# Mutating a nanobody against UPF0235 protein C8N29_101217

The target is UPF0235 protein C8N29_101217, from Pseudomonadota.

Target sequence: MATEAIQQHGSDLVLNLHVQPNAARSEFVGLHGQALKVRLHAPPVDGKANDELCRFLAHIFAVNKKSVQLLSGETTRTKRVRVQNVVCLPPSIIKILQGVVS

Starting nanobody, numbered sequentially along the chain: QVQLQESGGGLVQPGSSLRLSCAASGFTFSKSDMHWVRQAPGKGPEWVSIINEKGDEANYATSVKGRFSISRDNPSKTLYLQMNSLRPEDSAVYYCARMATEEEYDDDYPRGYYRGQGTQVTVSS

This is the structural model for those sequences.
């Protein structure tokens, strides 16, 4: 069982995210409650922040952009995203998991 | 050239143990976080476990936590997976893997990682 922030369903991960737009760079920065806290290099306009989120996740998980699907939270800072065909976890996620998984 | 070679799989009964090994070459093993991933027939890859470069921090998929233990020996460039209390749903080809660096990545999916040929684990009742 993954944490509340990350749930594994076969080859997919479902991420529960708390998003902060207007950052200098897109990066995972830790936990916000039971969500992964992620800063985005994008203005706080819904379409642009969501586009940057999907681009960032595809890049960091090394998957195609089509493998990243926003499941909920299109207009909120609390979002759920599916990432398909995950083989390896990126280093920033590893550090967060080390703080959560015992 | 990055090379990973898994071994130690086999056909076992439920409740058995197996230890997988992964021999690594062609990169600086001690500077790489390492993963185990498995793939059952007709399914996509399923991440199983990770160990950091020093070998002192590990994380596991919920389905295997408490039963599997990842370890590494950096002098011998070898990654291990100890699998205890094996279940039929653990049957898969097991691969060791590492994330490709930005210089190694291209637009071919799934070229975001390196893995070996895998080793078959079959758990049958």
């Amino acid at each position: 069982m993954a944490t509340e922030a990350i749930q594994q369903h076969g080859s997919d991960l479902v991420l529960n995210l708390h998003v902060q737009p207007n950052a200098a760079r897109s990066e995972f920065v830790g936990l916000h409650g039971q969500a992964l806290k992620v800063r985005l290099h994008a203005p706080p306009v819904d379409g642009k922040a969501n586009d940057e989120l999907c681009r960032f996740l595809a890049h960091i998980f090394a998957v195609n952009k089509k493998s990243v699907q926003l499941l909920s939270g299109e207009t909120t800072r609390t979002k759920r995203v599916r990432v398909q065909n995950v083989v390896c976890l990126p280093p920033s996620i590893i550090k967060i998991l080390q703080g959560v998984v015992s | 050239q990055v090379q990973l070679q898994e071994s130690g799989g086999g056909l076992v009964q439920p409740g058995s143990s197996l230890r997988l090994s992964c021999a690594a070459s062609g990169f600086t093993f001690s500077k790489s976080d390492m993963h185990w991933v498995r793939q059952a027939p007709g399914k996509g890859p399923e991440w199983v476990s990770i160990i950091n470069e020093k070998g002192d921090e590990a994380n596991y998929a919920t389905s295997v936590k408490g039963r599997f233990s990842i370890s590494r020996d950096n002098p011998s460039k070898t990654l291990y997976l100890q699998m205890n209390s094996l279940r039929p749903e653990d049957s898969a080809v097991y691969y060791c893997a590492r994330m490709a660096t930005e210089e190694e990545y291209d637009d071919d999916y799934p070229r975001g990682y390196y893995r070996g040929q895998g080793t078959q684990v079959t758990v049958s009742s």

All structures and all effects on binding described here are computed, not measured.

## 1. M99P

M99P, in CDR3, is predicted to diminish binding greatly. The binder's methionine lies against target C88 and P90, whereas the proline mutant cannot be placed reliably on the target. Proline shortens a flexible hydrophobic side chain and constrains the backbone, and either effect could be responsible. The starting sequence remains the working design.

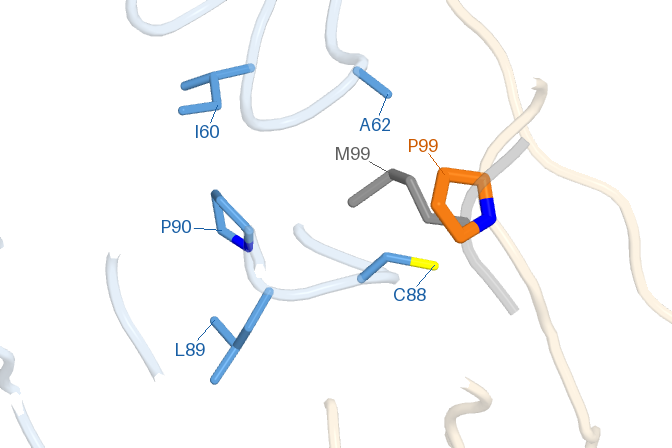
M99P with target I60, A62, C88, L89 and P90, showing the old side chain in gray, the new one in orange and target residues in blue. Here and below, any dashes link polar atoms that lie close in one sampled model; only those that persist from model to model count as bonds in the text.

## 2. D33Y

With D33Y, in CDR1, computed binding goes up. The aspartate only grazes target P91, while tyrosine rests against both P91 and K95 in a target helix. An aromatic ring probably suits the proline ring and the hydrocarbon stem of lysine better than a short carboxylate does. Elsewhere, binder W47 gains contact with target M1, and binder P45 loses target S11. D33Y joins the working design.

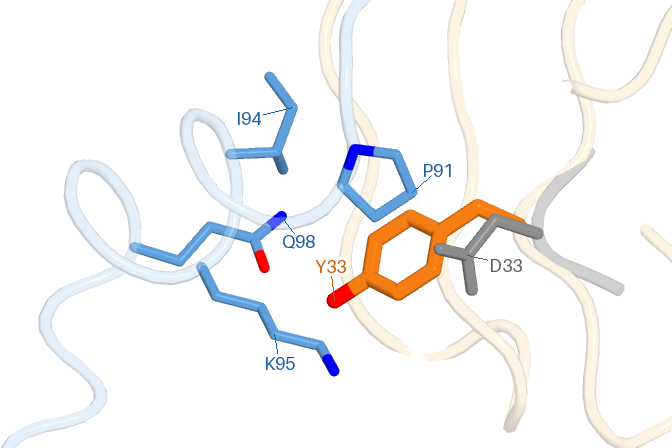
D33Y with target P91, I94, K95 and Q98.

## 3. E57L

The CDR2 mutant E57L is a better predicted binder. Both side chains touch Q98 on the same target helix, but leucine may be easier to bury because it carries no charge. Binder N59 also trades a hydrogen bond to target Q98 for contact with target I94, and binder Y113 loses target C88. E57L is carried forward.

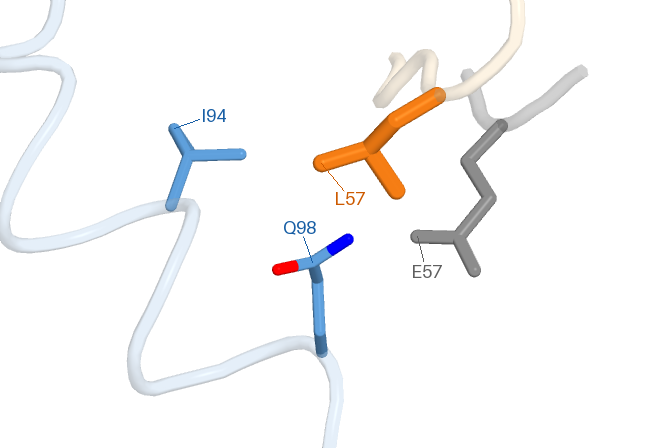
E57L beside target I94 and Q98.

## 4. Y33R

Y33R sends computed binding sharply down. The tyrosine covers target P91 and K95, and with arginine no dependable complex emerges. The likely reasons are the loss of the ring and a positive charge placed near the target's lysine. Tyrosine, which outperforms both charged residues tried here, stays.

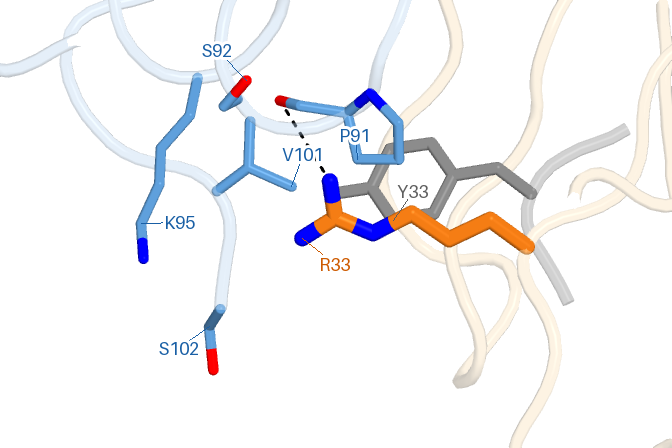
Y33R with target P91, S92, K95, V101 and S102.

## 5. Y113R

Y113R, in CDR3, makes a much poorer predicted binder. The tyrosine leans on V87 in a target loop, while the mutant's position on the target is uncertain. A charged guanidinium group is presumably a poor substitute for an aromatic face next to valine. The working design keeps Y113.

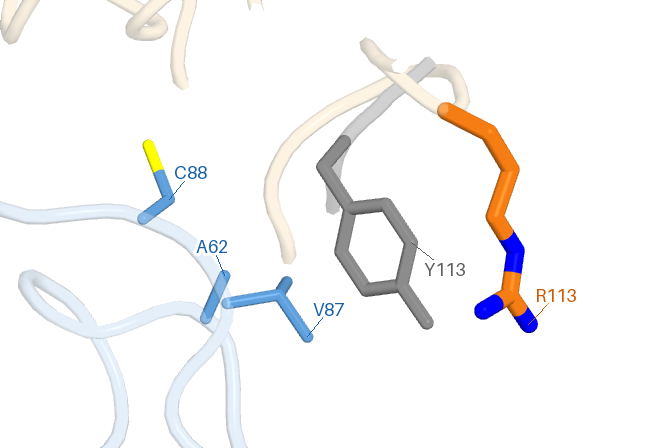
Y113R near target A62, V87 and C88.

## 6. Y105G + Y113F

Together, the CDR3 mutations Y105G + Y113F are predicted to diminish binding severely. Glycine gives up the contact that binder Y105 makes with target H59 and may loosen the loop. Phenylalanine at binder position 113 still meets target V87 but lacks the hydroxyl. This mutant cannot apportion the loss between the two, and neither is kept.

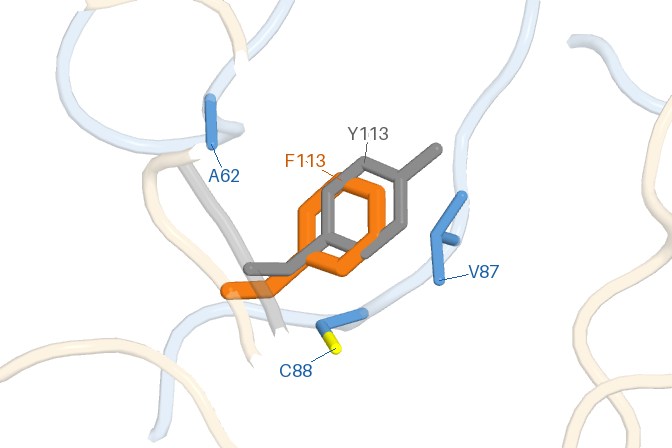
Y113F near target A62, V87 and C88.

## 7. R111Q

R111Q, in CDR3, leaves computed binding about the same. The arginine touches target H59, whereas the shorter, neutral glutamine makes no lasting contact with the target. That contact therefore seems to contribute little: a residue can sit at an interface without holding it together. The working design retains R111.

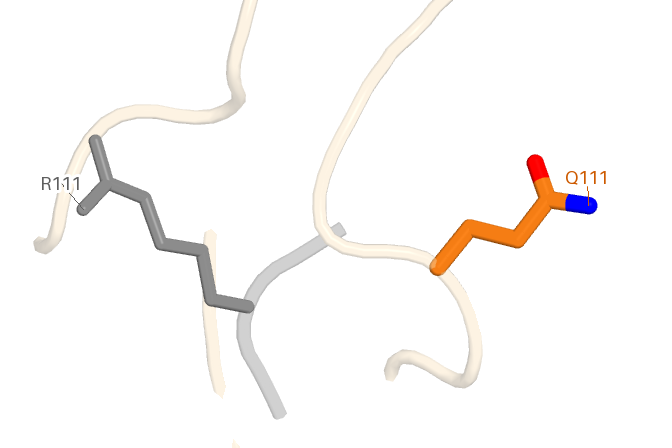
R111Q, with the old binder laid onto the new pose and no target residue near enough to draw.

## 8. N59R

Computed binding goes down steeply with N59R, in CDR2. The asparagine fits against target M1 and I94, while arginine merely brushes target I94 and L97. The binder shifts on the target, and the backbone hydrogen bond between binder Y60 and target M1 disappears. A long, charged side chain appears hard to accommodate in this largely nonpolar spot, and N59 stays.

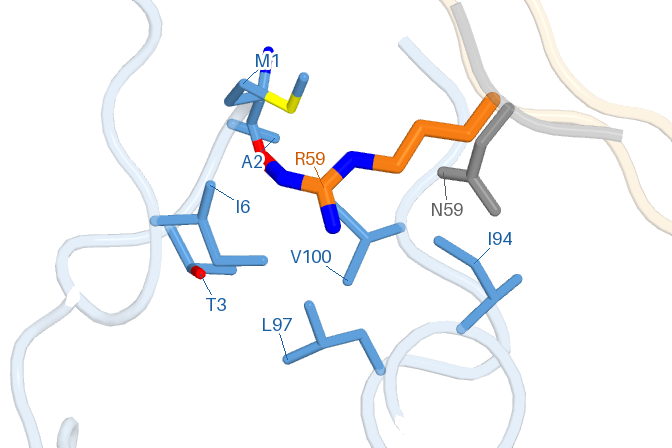
N59R among target residues including M1, I6, I94 and L97.

## 9. L57H + Y105T

The mutant L57H + Y105T, altered in CDR2 and CDR3, is a poorer predicted binder. Histidine preserves the leucine's contact with target Q98, but threonine loses the tyrosine's contact with target H59. Binder E102 gains a hydrogen bond to that target histidine, and binder N59 parts from target I94. Greater polarity at binder position 57, less reach at 105, or both could explain the decline. Neither mutation is adopted.

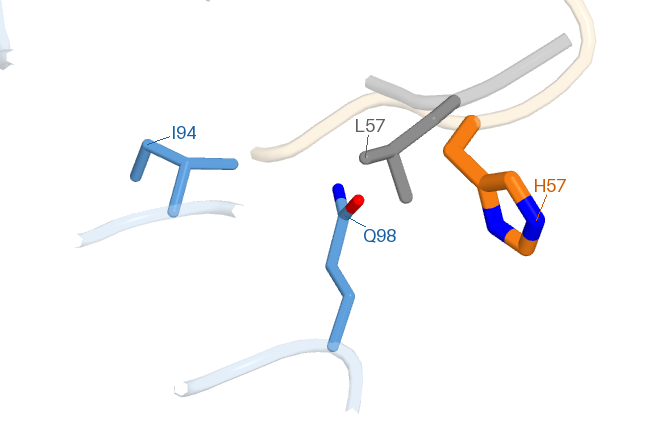
L57H beside target I94 and Q98.

## 10. A58T + D107E

A58T + D107E, in the binder's CDR2 and CDR3, is predicted to boost binding. Neither position touches the target consistently before or after, so direct contacts do not explain the gain. A hydrogen bond appears between binder E102 and target H59, perhaps through a loop adjustment, although it also appears in the poorer mutant 9. Both mutations enter the working design, their separate contributions unknown.

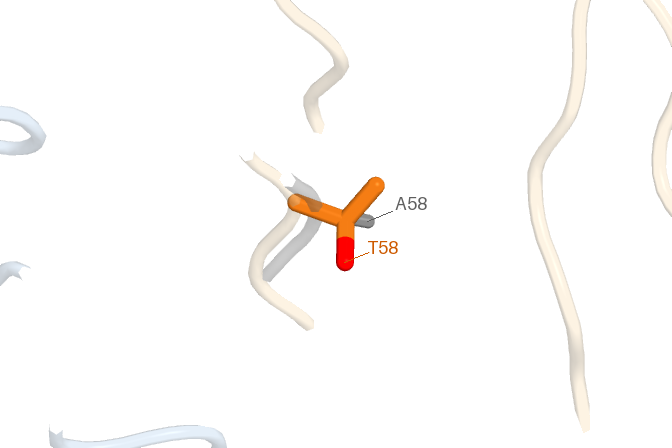
The binder's A58T mutation, with no target residue close enough to draw.

## 11. A100P + G112Y

Computed binding holds roughly steady with A100P + G112Y, both in CDR3. Proline just reaches target A62, where alanine has no stable contact. The tyrosine spreads over target A62, V63 and N64, whereas glycine only skims A62. Binder T62 also gains a hydrogen bond to the backbone of target A2. The added contacts bring no clear predicted benefit, and the pair is set aside.

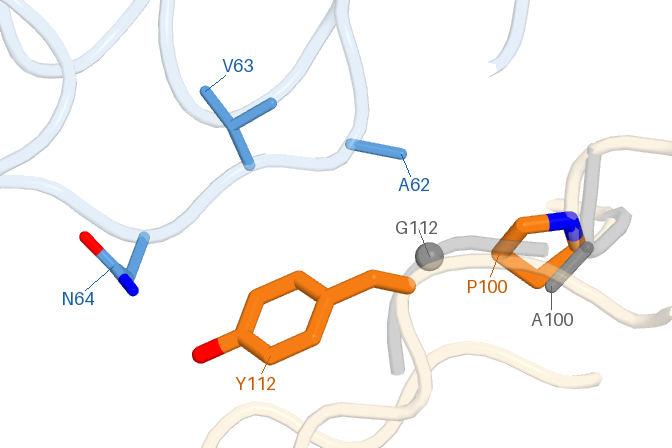
A100P + G112Y with target A62, V63 and N64.

## 12. G112Y

On its own, G112Y has little effect on predicted binding. The ring turns a glancing approach to target A62 into fuller contact with target A62 and V63. One possibility is that the extra packing is offset by the cost of fitting a bulky residue where the loop had glycine. The working design is unchanged.

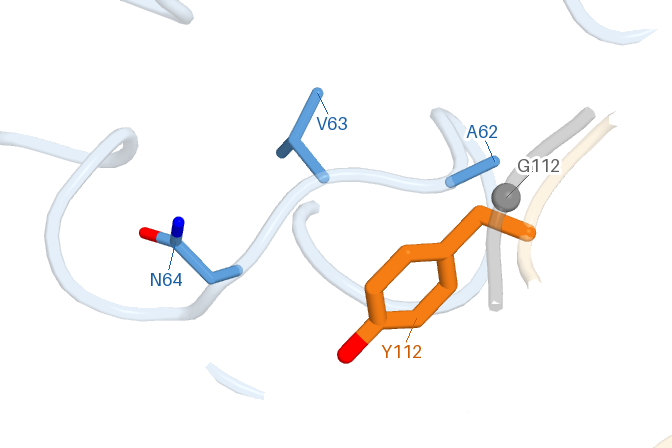
G112Y with target A62, V63 and N64.

## 13. T58E

The CDR2 mutant T58E is about as good a predicted binder as the working design. Neither threonine nor glutamate keeps a contact with the target in this comparison, which may be why an added negative charge is tolerated. Binder T58 remains.

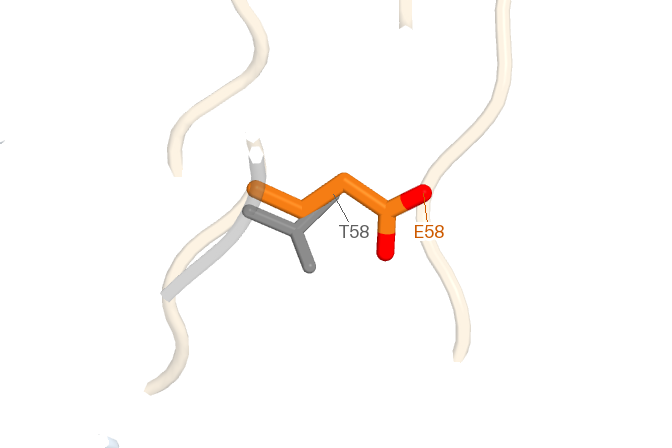
T58E, with no target residue near enough to be shown.

## 14. Y113F

With Y113F alone, computed binding goes down. Both rings lie against target V87, so the contacts do not reveal why the hydroxyl matters. It might help position CDR3 or keep the ring's edge solvated. The loss is smaller than in mutant 6, suggesting that Y105G adds a cost there, although the working design has since changed. Y113 is retained.

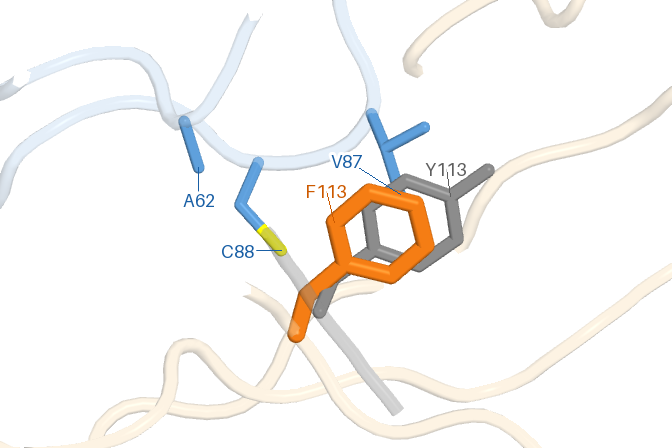
Y113F alongside target A62, V87 and C88.

## 15. Y109P + G112Y

The CDR3 pair Y109P + G112Y gives a better predicted binder. Binder position 109 has no persistent target contact as either residue. In place of glycine's slight touch on target A62, Y112 covers target A62, V63 and N64 and forms a hydrogen bond to N64. Binder M99 gains target A62, and binder Y105 gains a hydrogen bond to the backbone of target A58. Binder E102 exchanges its hydrogen bond to target H59 for packing against it.

Because G112Y alone is neutral, the gain seems to need the proline, which may shape the loop so that its neighbors fit better. Whether Y109P would suffice alone is untested. Both mutations join the working design.

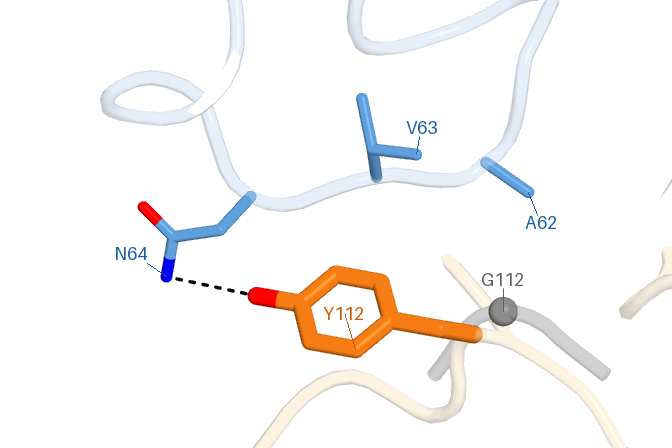
G112Y next to target A62, V63 and N64.

## 16. H35L

H35L, in CDR1, is predicted to diminish binding drastically. The histidine sits against target C88 and L89 and hydrogen-bonds to the L89 backbone. With leucine, no trustworthy arrangement of the two proteins is found. Leucine offers hydrophobic bulk, but its side chain cannot satisfy a backbone polar group, a plausible cause of the loss. H35 stays.

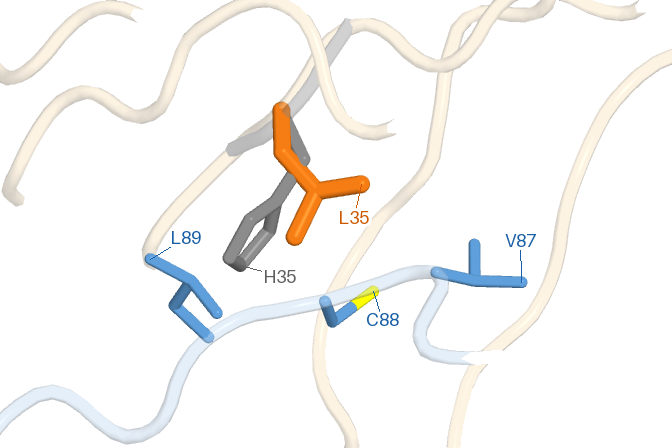
H35L, with the mutant laid onto the earlier design's pose beside target V87, C88 and L89.

## 17. H35P

H35P yields a far poorer predicted binder. Proline keeps the contact with target C88 but loses both the packing and the hydrogen bond at target L89. Binder P45 also loses target S11 and N85, and binder M99 loses target F61, although binder W47 gains packing against target Q8. Both replacements for H35 point to the value of its polar ring, and proline may additionally distort the backbone. The mutation is discarded.

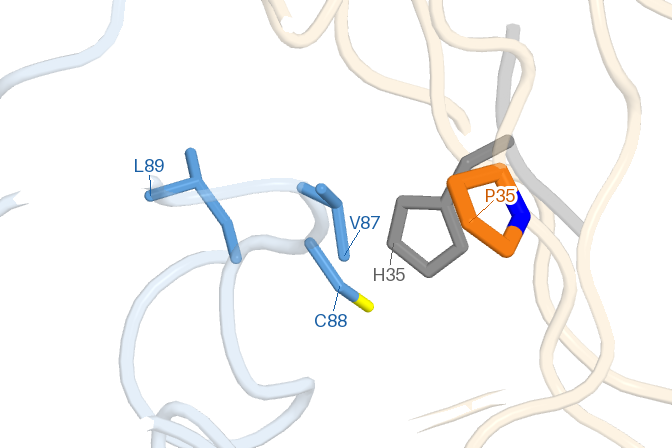
H35P beside target V87, C88 and L89.

## 18. Y113L

Y113L brings computed binding far down. The tyrosine rests on target V87, whereas the leucine mutant has no well-defined placement. Hydrophobicity alone is apparently insufficient. Arginine and leucine cost much and phenylalanine costs less, suggesting that both ring and hydroxyl contribute. The working design keeps tyrosine.

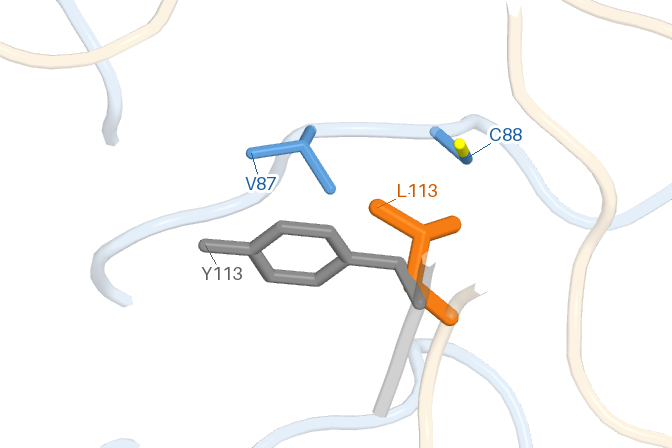
Y113L near target V87 and C88.

## 19. N59I + Y105H

N59I + Y105H, in CDR2 and CDR3, is predicted to diminish binding greatly. Asparagine sits against target I94, while isoleucine only grazes target M1 and I94. Binder Y105 contacts target A58, H59 and A62 and hydrogen-bonds to the backbones of target A58 and V63; histidine retains only the H59 contact. Binder M99 loses target F61 and A62, and binder P45 loses target S11, though binder Y33 gains target I94. Histidine's shorter reach and isoleucine's branched shape are both possible causes, and neither mutation is kept.

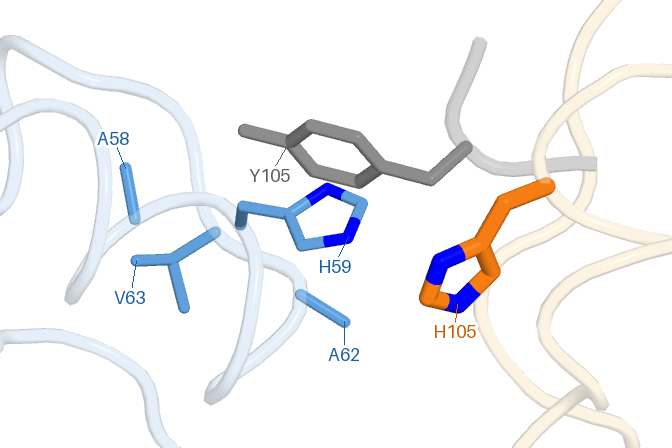
Y105H with target A58, H59, A62 and V63.

## The final design

The best design overall is mutant 15, a far better predicted binder than the starting nanobody. It carries D33Y + E57L + A58T + D107E + Y109P + G112Y.

Final sequence: QVQLQESGGGLVQPGSSLRLSCAASGFTFSKSYMHWVRQAPGKGPEWVSIINEKGDLTNYATSVKGRFSISRDNPSKTLYLQMNSLRPEDSAVYYCARMATEEEYDEDPPRYYYRGQGTQVTVSS

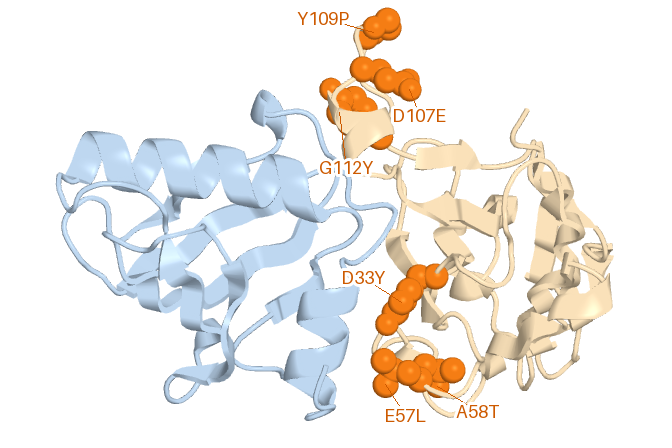
The whole final complex, with the target in pale blue, the binder in pale orange and side chains that differ from the start as orange spheres.

## What this target wants from a binder

The predictions favor a close fit around the target loop from V87 to P90. On the binder, this calls for a hydrogen-bonding histidine at 35, a flexible, hydrophobic methionine at 99, and tyrosine, hydroxyl included, at 113. Framework residues V37, P45, E46 and W47, with I50 in CDR2, extend the modelled interface over this loop and the target's N-terminal region, though their alternatives are untested.

Along the target helix from P91 to Q98, the predictions favor an aromatic ring at binder position 33, nonpolar leucine at 57 and compact asparagine at 59. Against target A58 to N64, they favor tyrosines at binder positions 105 and 112 that both pack and hydrogen-bond, together with proline at 109. That preference rests on paired mutations, as does the benefit of binder T58 and E107.

The changes to avoid are arginine at binder positions 33, 59 or 113, proline at 35 or 99, and leucine in place of the rings at 35 or 113. Every mutant that shortens binder Y105 is also a poorer predicted binder, although each carries a second mutation. Added contact alone does not ensure a gain: the predictions favor nonpolar packing that leaves the hydrogen bonds to the target's backbone intact.